# Reshaping a minibinder for a CheY-like protein

The target was a CheY-like chemotaxis protein from Leeuwenhoekiella aestuarii, or possibly one domain of it: MEIEILIVDDDPIFHLMISNLLKNLGVSKIKSILDPKEGLNYLLTHKDVPDILFLDINMPKLSGWQLLDSLNNSKVDLLSMKIYIVTSSIDKYDKDKSKEYNIVNFLNKPLKPNTLRKIVVEF

The starting design was a 65-residue minibinder: SNFTPEQLQKLDEVVKALVPAYSSEEKLLKIKEEVKKEKNPVLRKTLFSAVDFFMEVYEENAAAQ

The site was largely nonpolar. A helical stretch of the target supplied P12, I13, L16, M17 and L21, along with the polar N20 and N24. Nearby, the loop residues P110, L111 and K112 led into a helix carrying P113 and N114.

From the binder's first helix, L11, D12, V15 and V19 lay along the target's I13 to N24 stretch, while Y22 met target P113 and hydrogen-bonded to R117. From its third helix, F53 and F54 covered target M17, V57 rested on P113, and E60 and N61 made polar contacts with K112 and N114.

All structures and binding effects described here were computed, not measured. Each mutant was built on the running best and compared with it.

1. D12I, F53W and V57I together came out far behind the starting design in the prediction. Binder D12 had hydrogen-bonded to target N20, F53 had sat between target M17 and the loop, and V57 had met target P113. The mutant could not be placed reliably on the target. A lost hydrogen bond and crowding by larger side chains were both plausible causes.

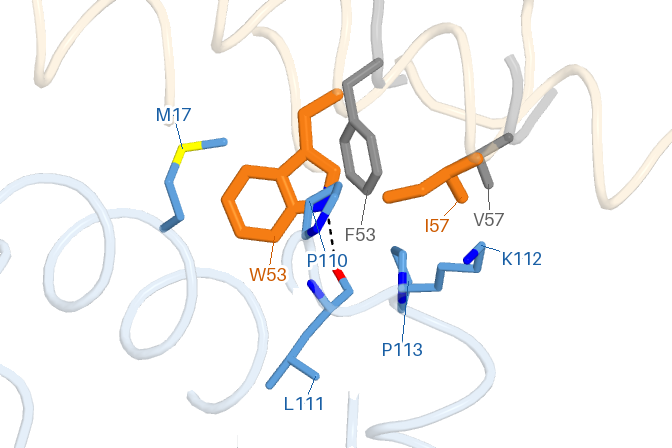
F53W and V57I near target M17 and P110 to P113, with old side chains in gray, new ones in orange and target residues in blue. Here and below, any dashes link polar atoms that lie close in one sampled model; some don't hold up in repeat predictions, and the text doesn't count them.

2. With L11G, computed binding went down sharply. The leucine had covered target I13 and L16, whereas glycine only grazed I13. The binder shifted, and its D12 lost the hydrogen bond to target N20. Glycine both removes the side chain and loosens a helix, and this mutant alone could not separate the two effects.

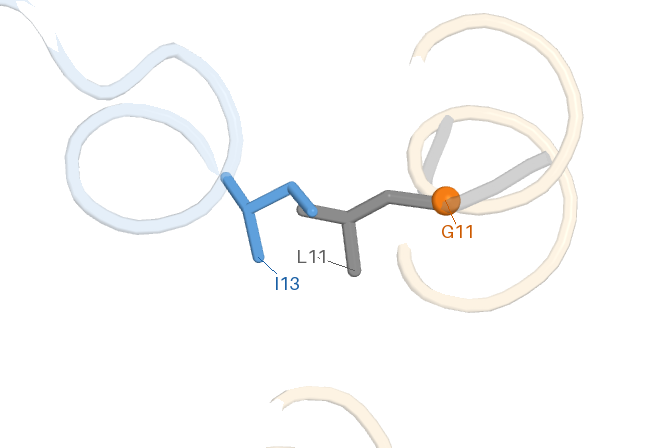
L11G beside target I13, with the old binder laid onto the new pose.

3. N61D gave a predicted gain and became the running best. The asparagine in the third helix had hydrogen-bonded to target N114, while aspartate only brushed it, so the contacts did not explain the gain. An extra negative charge may have suited a region that includes target K112.

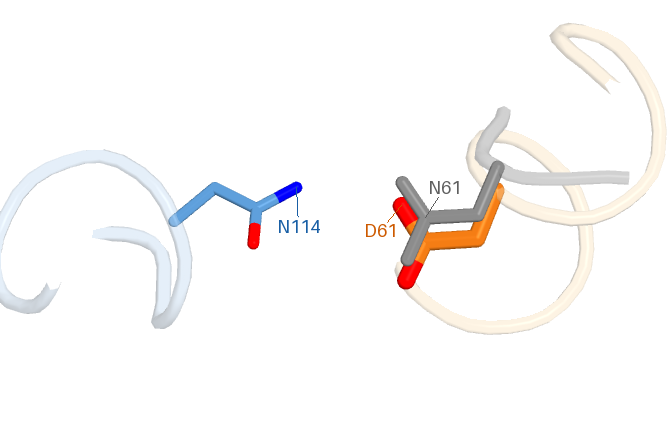
N61D beside target N114.

4. Y22R was predicted to destabilize the complex greatly. The tyrosine had rested against target P113, and arginine gave that up for a hydrogen bond to target N24. Aromatic rings sit well against proline, and a polar contact from a flexible side chain was probably a poor exchange.

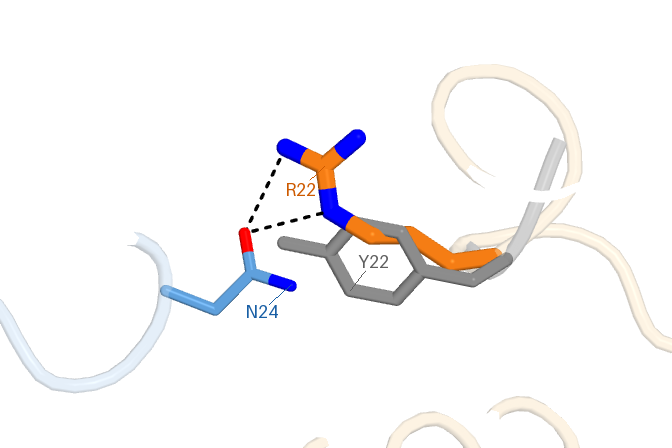
Y22R and target N24, with the old binder superimposed on the new pose.

5. E59K left predicted affinity about the same and was not kept. Neither side chain at this third-helix position made a lasting contact with the target, which may be why even a charge reversal was tolerated.

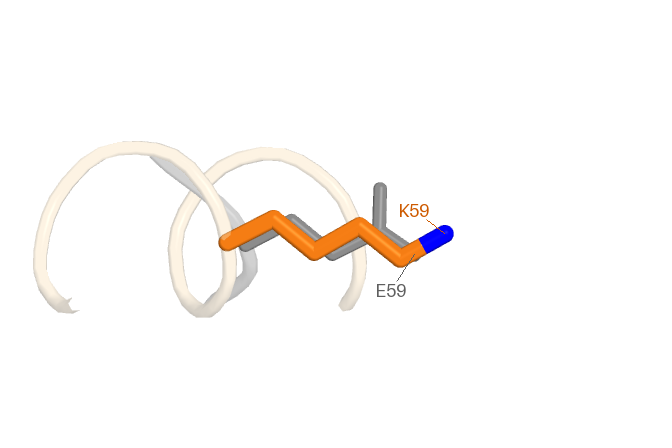
E59K, with no target residue close enough to be drawn.

6. Combining L8E, V19Q and F53V brought a large predicted loss. Binder L8 had only skimmed target L16, but V19 had nestled against N20, L21 and N24, and F53 against M17, P110 and K112. No dependable bound arrangement emerged. Added polarity in the first helix or the missing ring in the third could each have been responsible.

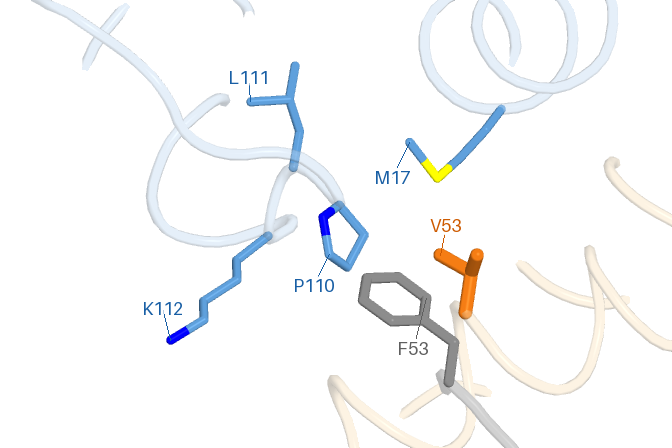
F53V with target M17, P110, L111 and K112.

7. Y22R paired with A50L came out behind in the prediction. The binder sat differently, with R22 losing the tyrosine's contact with target P113 and finding no steady partner. Binder A50 had made no lasting contact, but L50 reached target I13, L16 and M17. The loss was smaller than with Y22R alone, suggesting that the added nonpolar contact partly compensated in this altered pose.

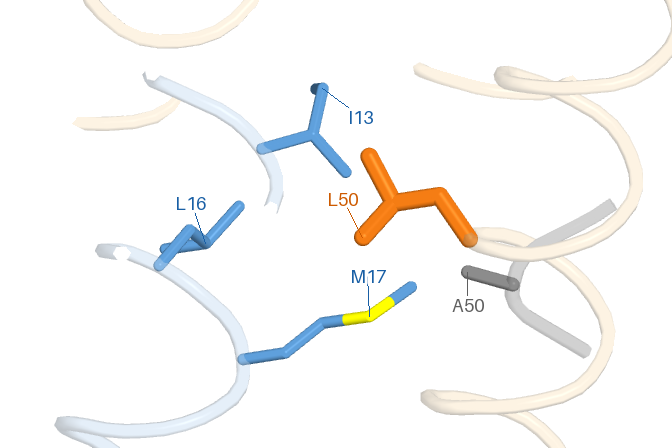
A50L with target I13, L16 and M17.

8. Predicted affinity decreased steeply with F53L. Phenylalanine had spanned target M17, P110 and K112, while leucine settled against P113 instead. Other contacts rearranged: binder E56 gained a salt bridge to target K112, but binder V19 left target L21 and binder Y22 left P113. The broad ring apparently bridged the target's helix and loop in a way leucine could not.

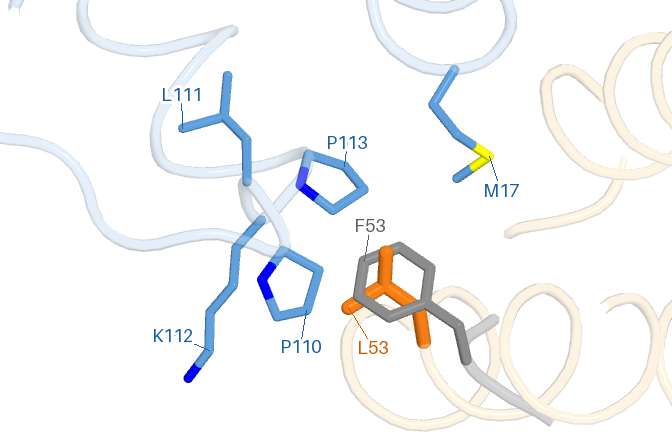
F53L with target M17 and P110 to P113.

9. A62L made no appreciable difference to computed binding, and the running best stayed as it was. Near the end of the third helix, neither alanine nor leucine engaged the target consistently.

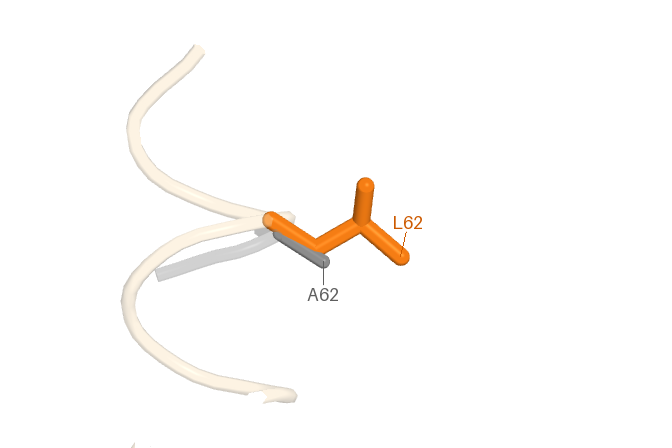
A62L, with no target residue near enough to show.

10. L11A came out about level in the prediction and was not carried forward. Alanine kept only light contact with target I13 and L16, while binder T46 picked up I13 and binder F53 reached target L111. Since the leucine's bulk was dispensable, the earlier glycine loss more likely reflected a loosened helix or removal of the last methyl group.

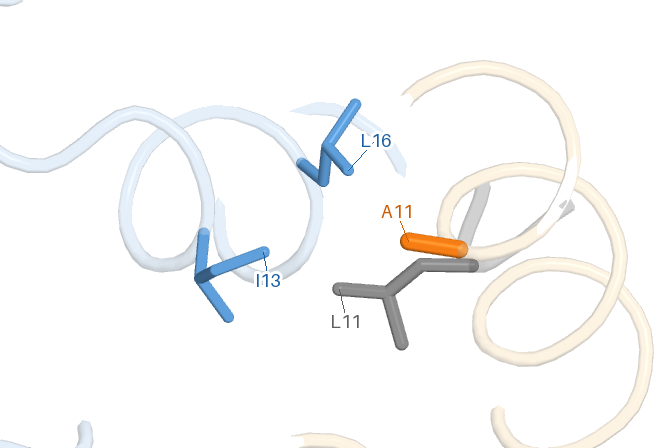
L11A beside target I13 and L16.

11. V15L with F54V sent computed binding far down. Binder V15 had fitted against target M17 and N20, and F54 against M17 and L21. The mutant had no trustworthy placement. Enlarging one side chain and shrinking the other may have spoiled the fit around the methionine, though neither was tested alone.

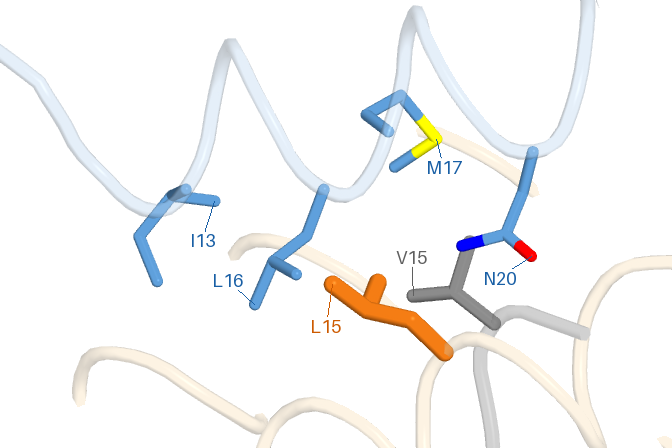
V15L with target I13, L16, M17 and N20.

12. K16T produced a large predicted loss. Binder K16 had made only glancing contact with target N20, and the mutant's position on the target was uncertain, so contacts offered little explanation. Threonine, which branches close to the backbone, may have suited the first helix less well than lysine.

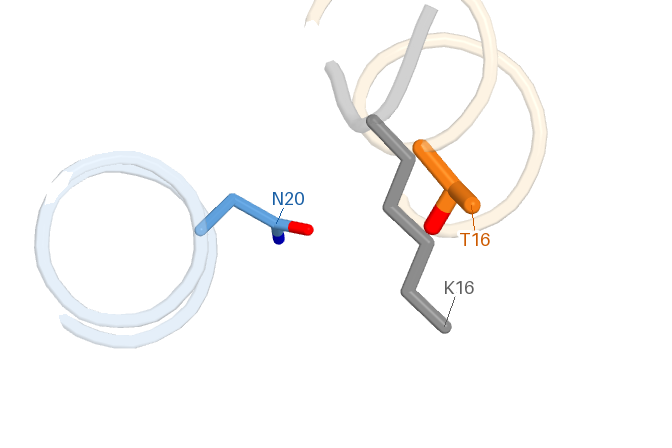
Binder K16T beside target N20.

13. Together, L11Q, F53L and F54Q were predicted to destabilize the complex severely. The original side chains had covered nonpolar target residues including I13, L16, M17, L21 and P110, and no reliable pose remained without them. F53L had been very costly by itself, so any further harm from the polar glutamines could not be judged.

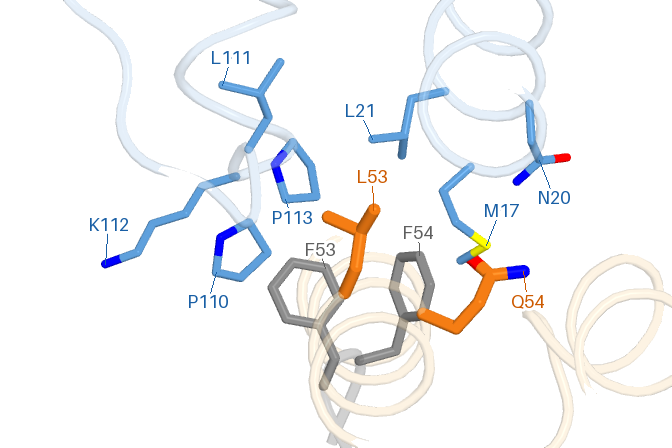
F53L and F54Q with target M17, N20, L21 and P110 to P113.

14. The pair E59K and E60Q fell far behind in the prediction. Binder E59 had no steady partner, but E60 had formed a salt bridge with target K112, which neutral glutamine cannot do. The mutant could not be positioned with confidence. As E59K alone had changed little, the likelier cause was E60Q, by itself or in combination with the new positive charge.

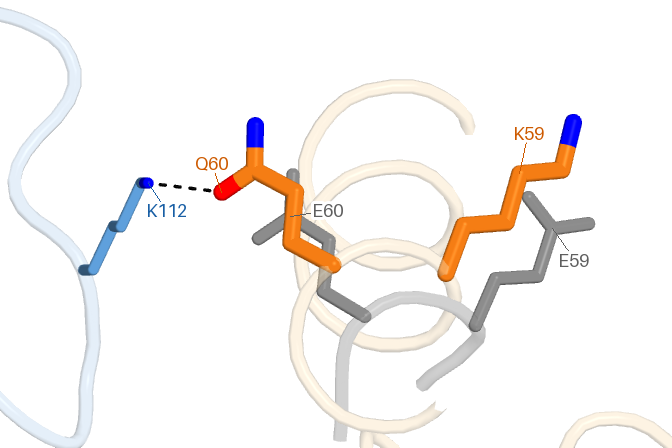
E60Q and E59K with target K112.

15. Predicted affinity increased when L11A, E59K and A62L were combined, and all three entered the running best alongside N61D. As before, A11 lightly touched target I13 and L16, binder T46 met I13, and binder F53 reached target L111. K59 and L62 made no stable target contact. Each substitution had been about neutral alone, so small effects may have added up, but the contacts did not show how.

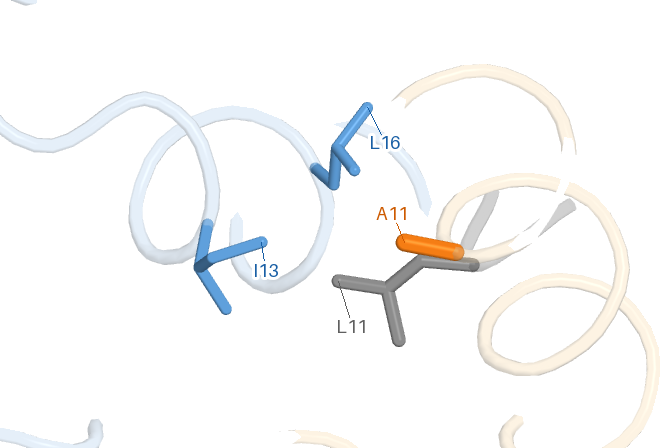
L11A with target I13 and L16.

16. Y22R, made on this new background, lowered computed binding greatly. Arginine again traded target P113 for a hydrogen bond to N24. The binder shifted, its F53 sliding from target P110 toward I18, L21 and P113, and its D12 losing the bond to target N20. The repeat suggested that the tyrosine helped hold the binder in register.

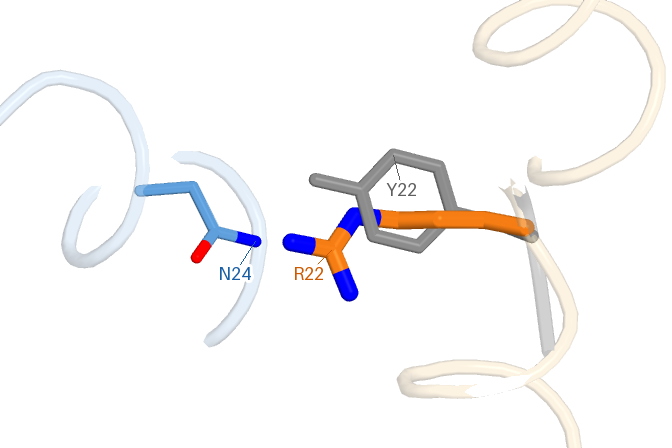
Y22R near target N24, with the old binder overlaid on the new pose.

17. A11R led to a large predicted loss. Alanine had sat just within reach of target I13 and L16, and the arginine mutant had no convincing bound pose. A long, charged side chain probably suited this nonpolar patch poorly, where both leucine and alanine had been accommodated.

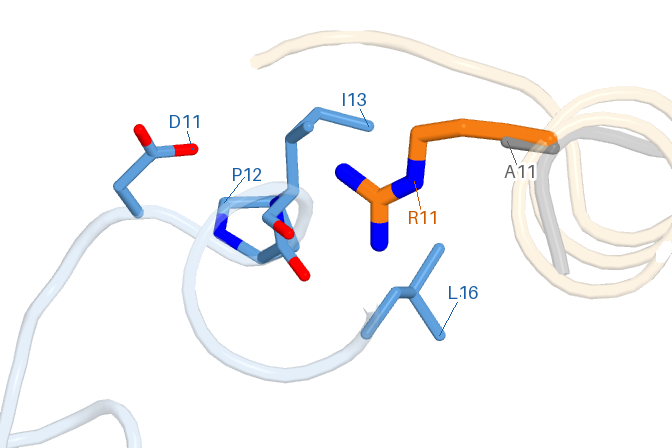
Binder A11R near target D11, P12, I13 and L16, with the mutant laid onto the earlier design's pose.

18. With L8M, A11K and F53V, predicted affinity decreased sharply. Binder L8 had by now been resting on target P12, A11 had grazed I13 and L16, and F53 had joined M17 to the loop from P110 to K112. The new contacts could not be established. A charge at position 11 and a missing ring at 53 both echoed earlier losses, but no one substitution could be blamed.

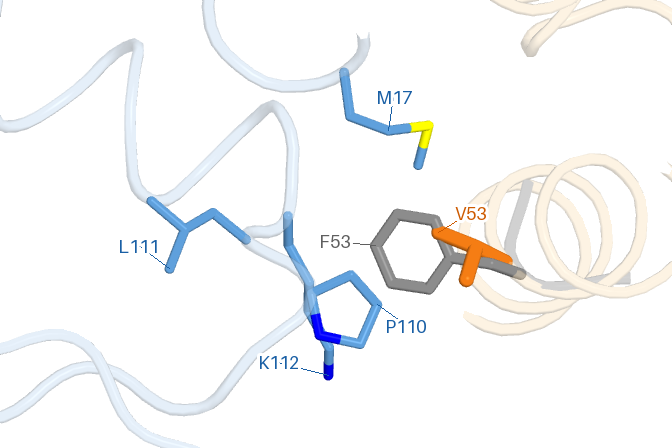
F53V near target M17, P110, L111 and K112, with the mutant superimposed on the earlier design's pose.

19. L47M and A50L came out ahead in the prediction, and both were kept. Position 47 in the third helix had no steady target contact before or after. Binder A50 had only brushed target M17, whereas leucine sat firmly against it, although binder F53 lost its contact with target L111. Better burial of the methionine was a plausible reason, but a contribution from L47M could not be excluded.

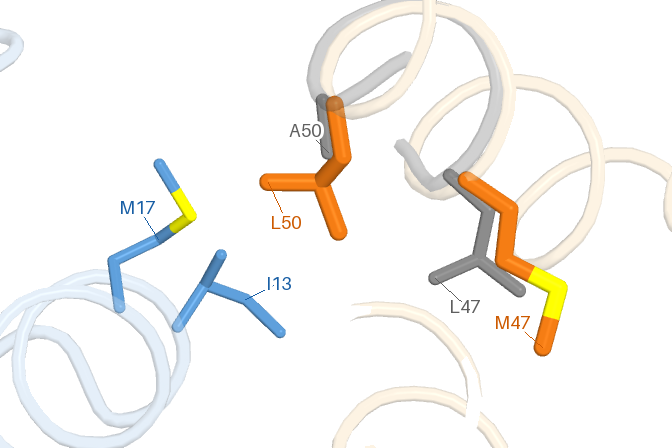
A50L and L47M with target I13 and M17.

The best design overall carried L11A, L47M, A50L, E59K, N61D and A62L. It came out far ahead of the start in the prediction, with a confidently modelled interface.

Its sequence was: SNFTPEQLQKADEVVKALVPAYSSEEKLLKIKEEVKKEKNPVLRKTMFSLVDFFMEVYKEDLAAQ

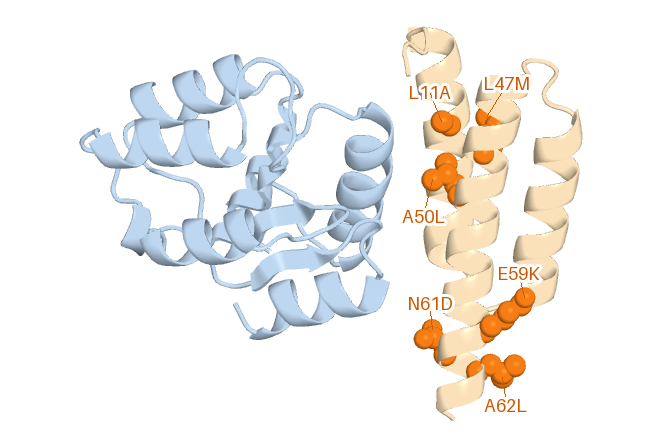
The final complex, with the target in pale blue, the binder in pale orange and the side chains that differ from the start as orange spheres.

The predictions favored a binder that surrounded target M17 with nonpolar side chains, here V15, L50, F53 and F54. Binder F3, L8 and T46 covered target P12 and I13, V19 lay by target L21, and V57 met target P113. The clearest preferences were for the aromatic rings of F53, between the target's helix and loop, and Y22, against P113. The best design also kept D12 hydrogen-bonded to target N20 and E60 paired with target K112, though neither was changed alone. Aspartate was preferred to asparagine at binder position 61, and position 11 accepted alanine or leucine.

The predictions argued against glycine or arginine at binder position 11, threonine at 16, arginine at 22, a smaller aliphatic side chain at 53 and, less directly, removing the charge at 60.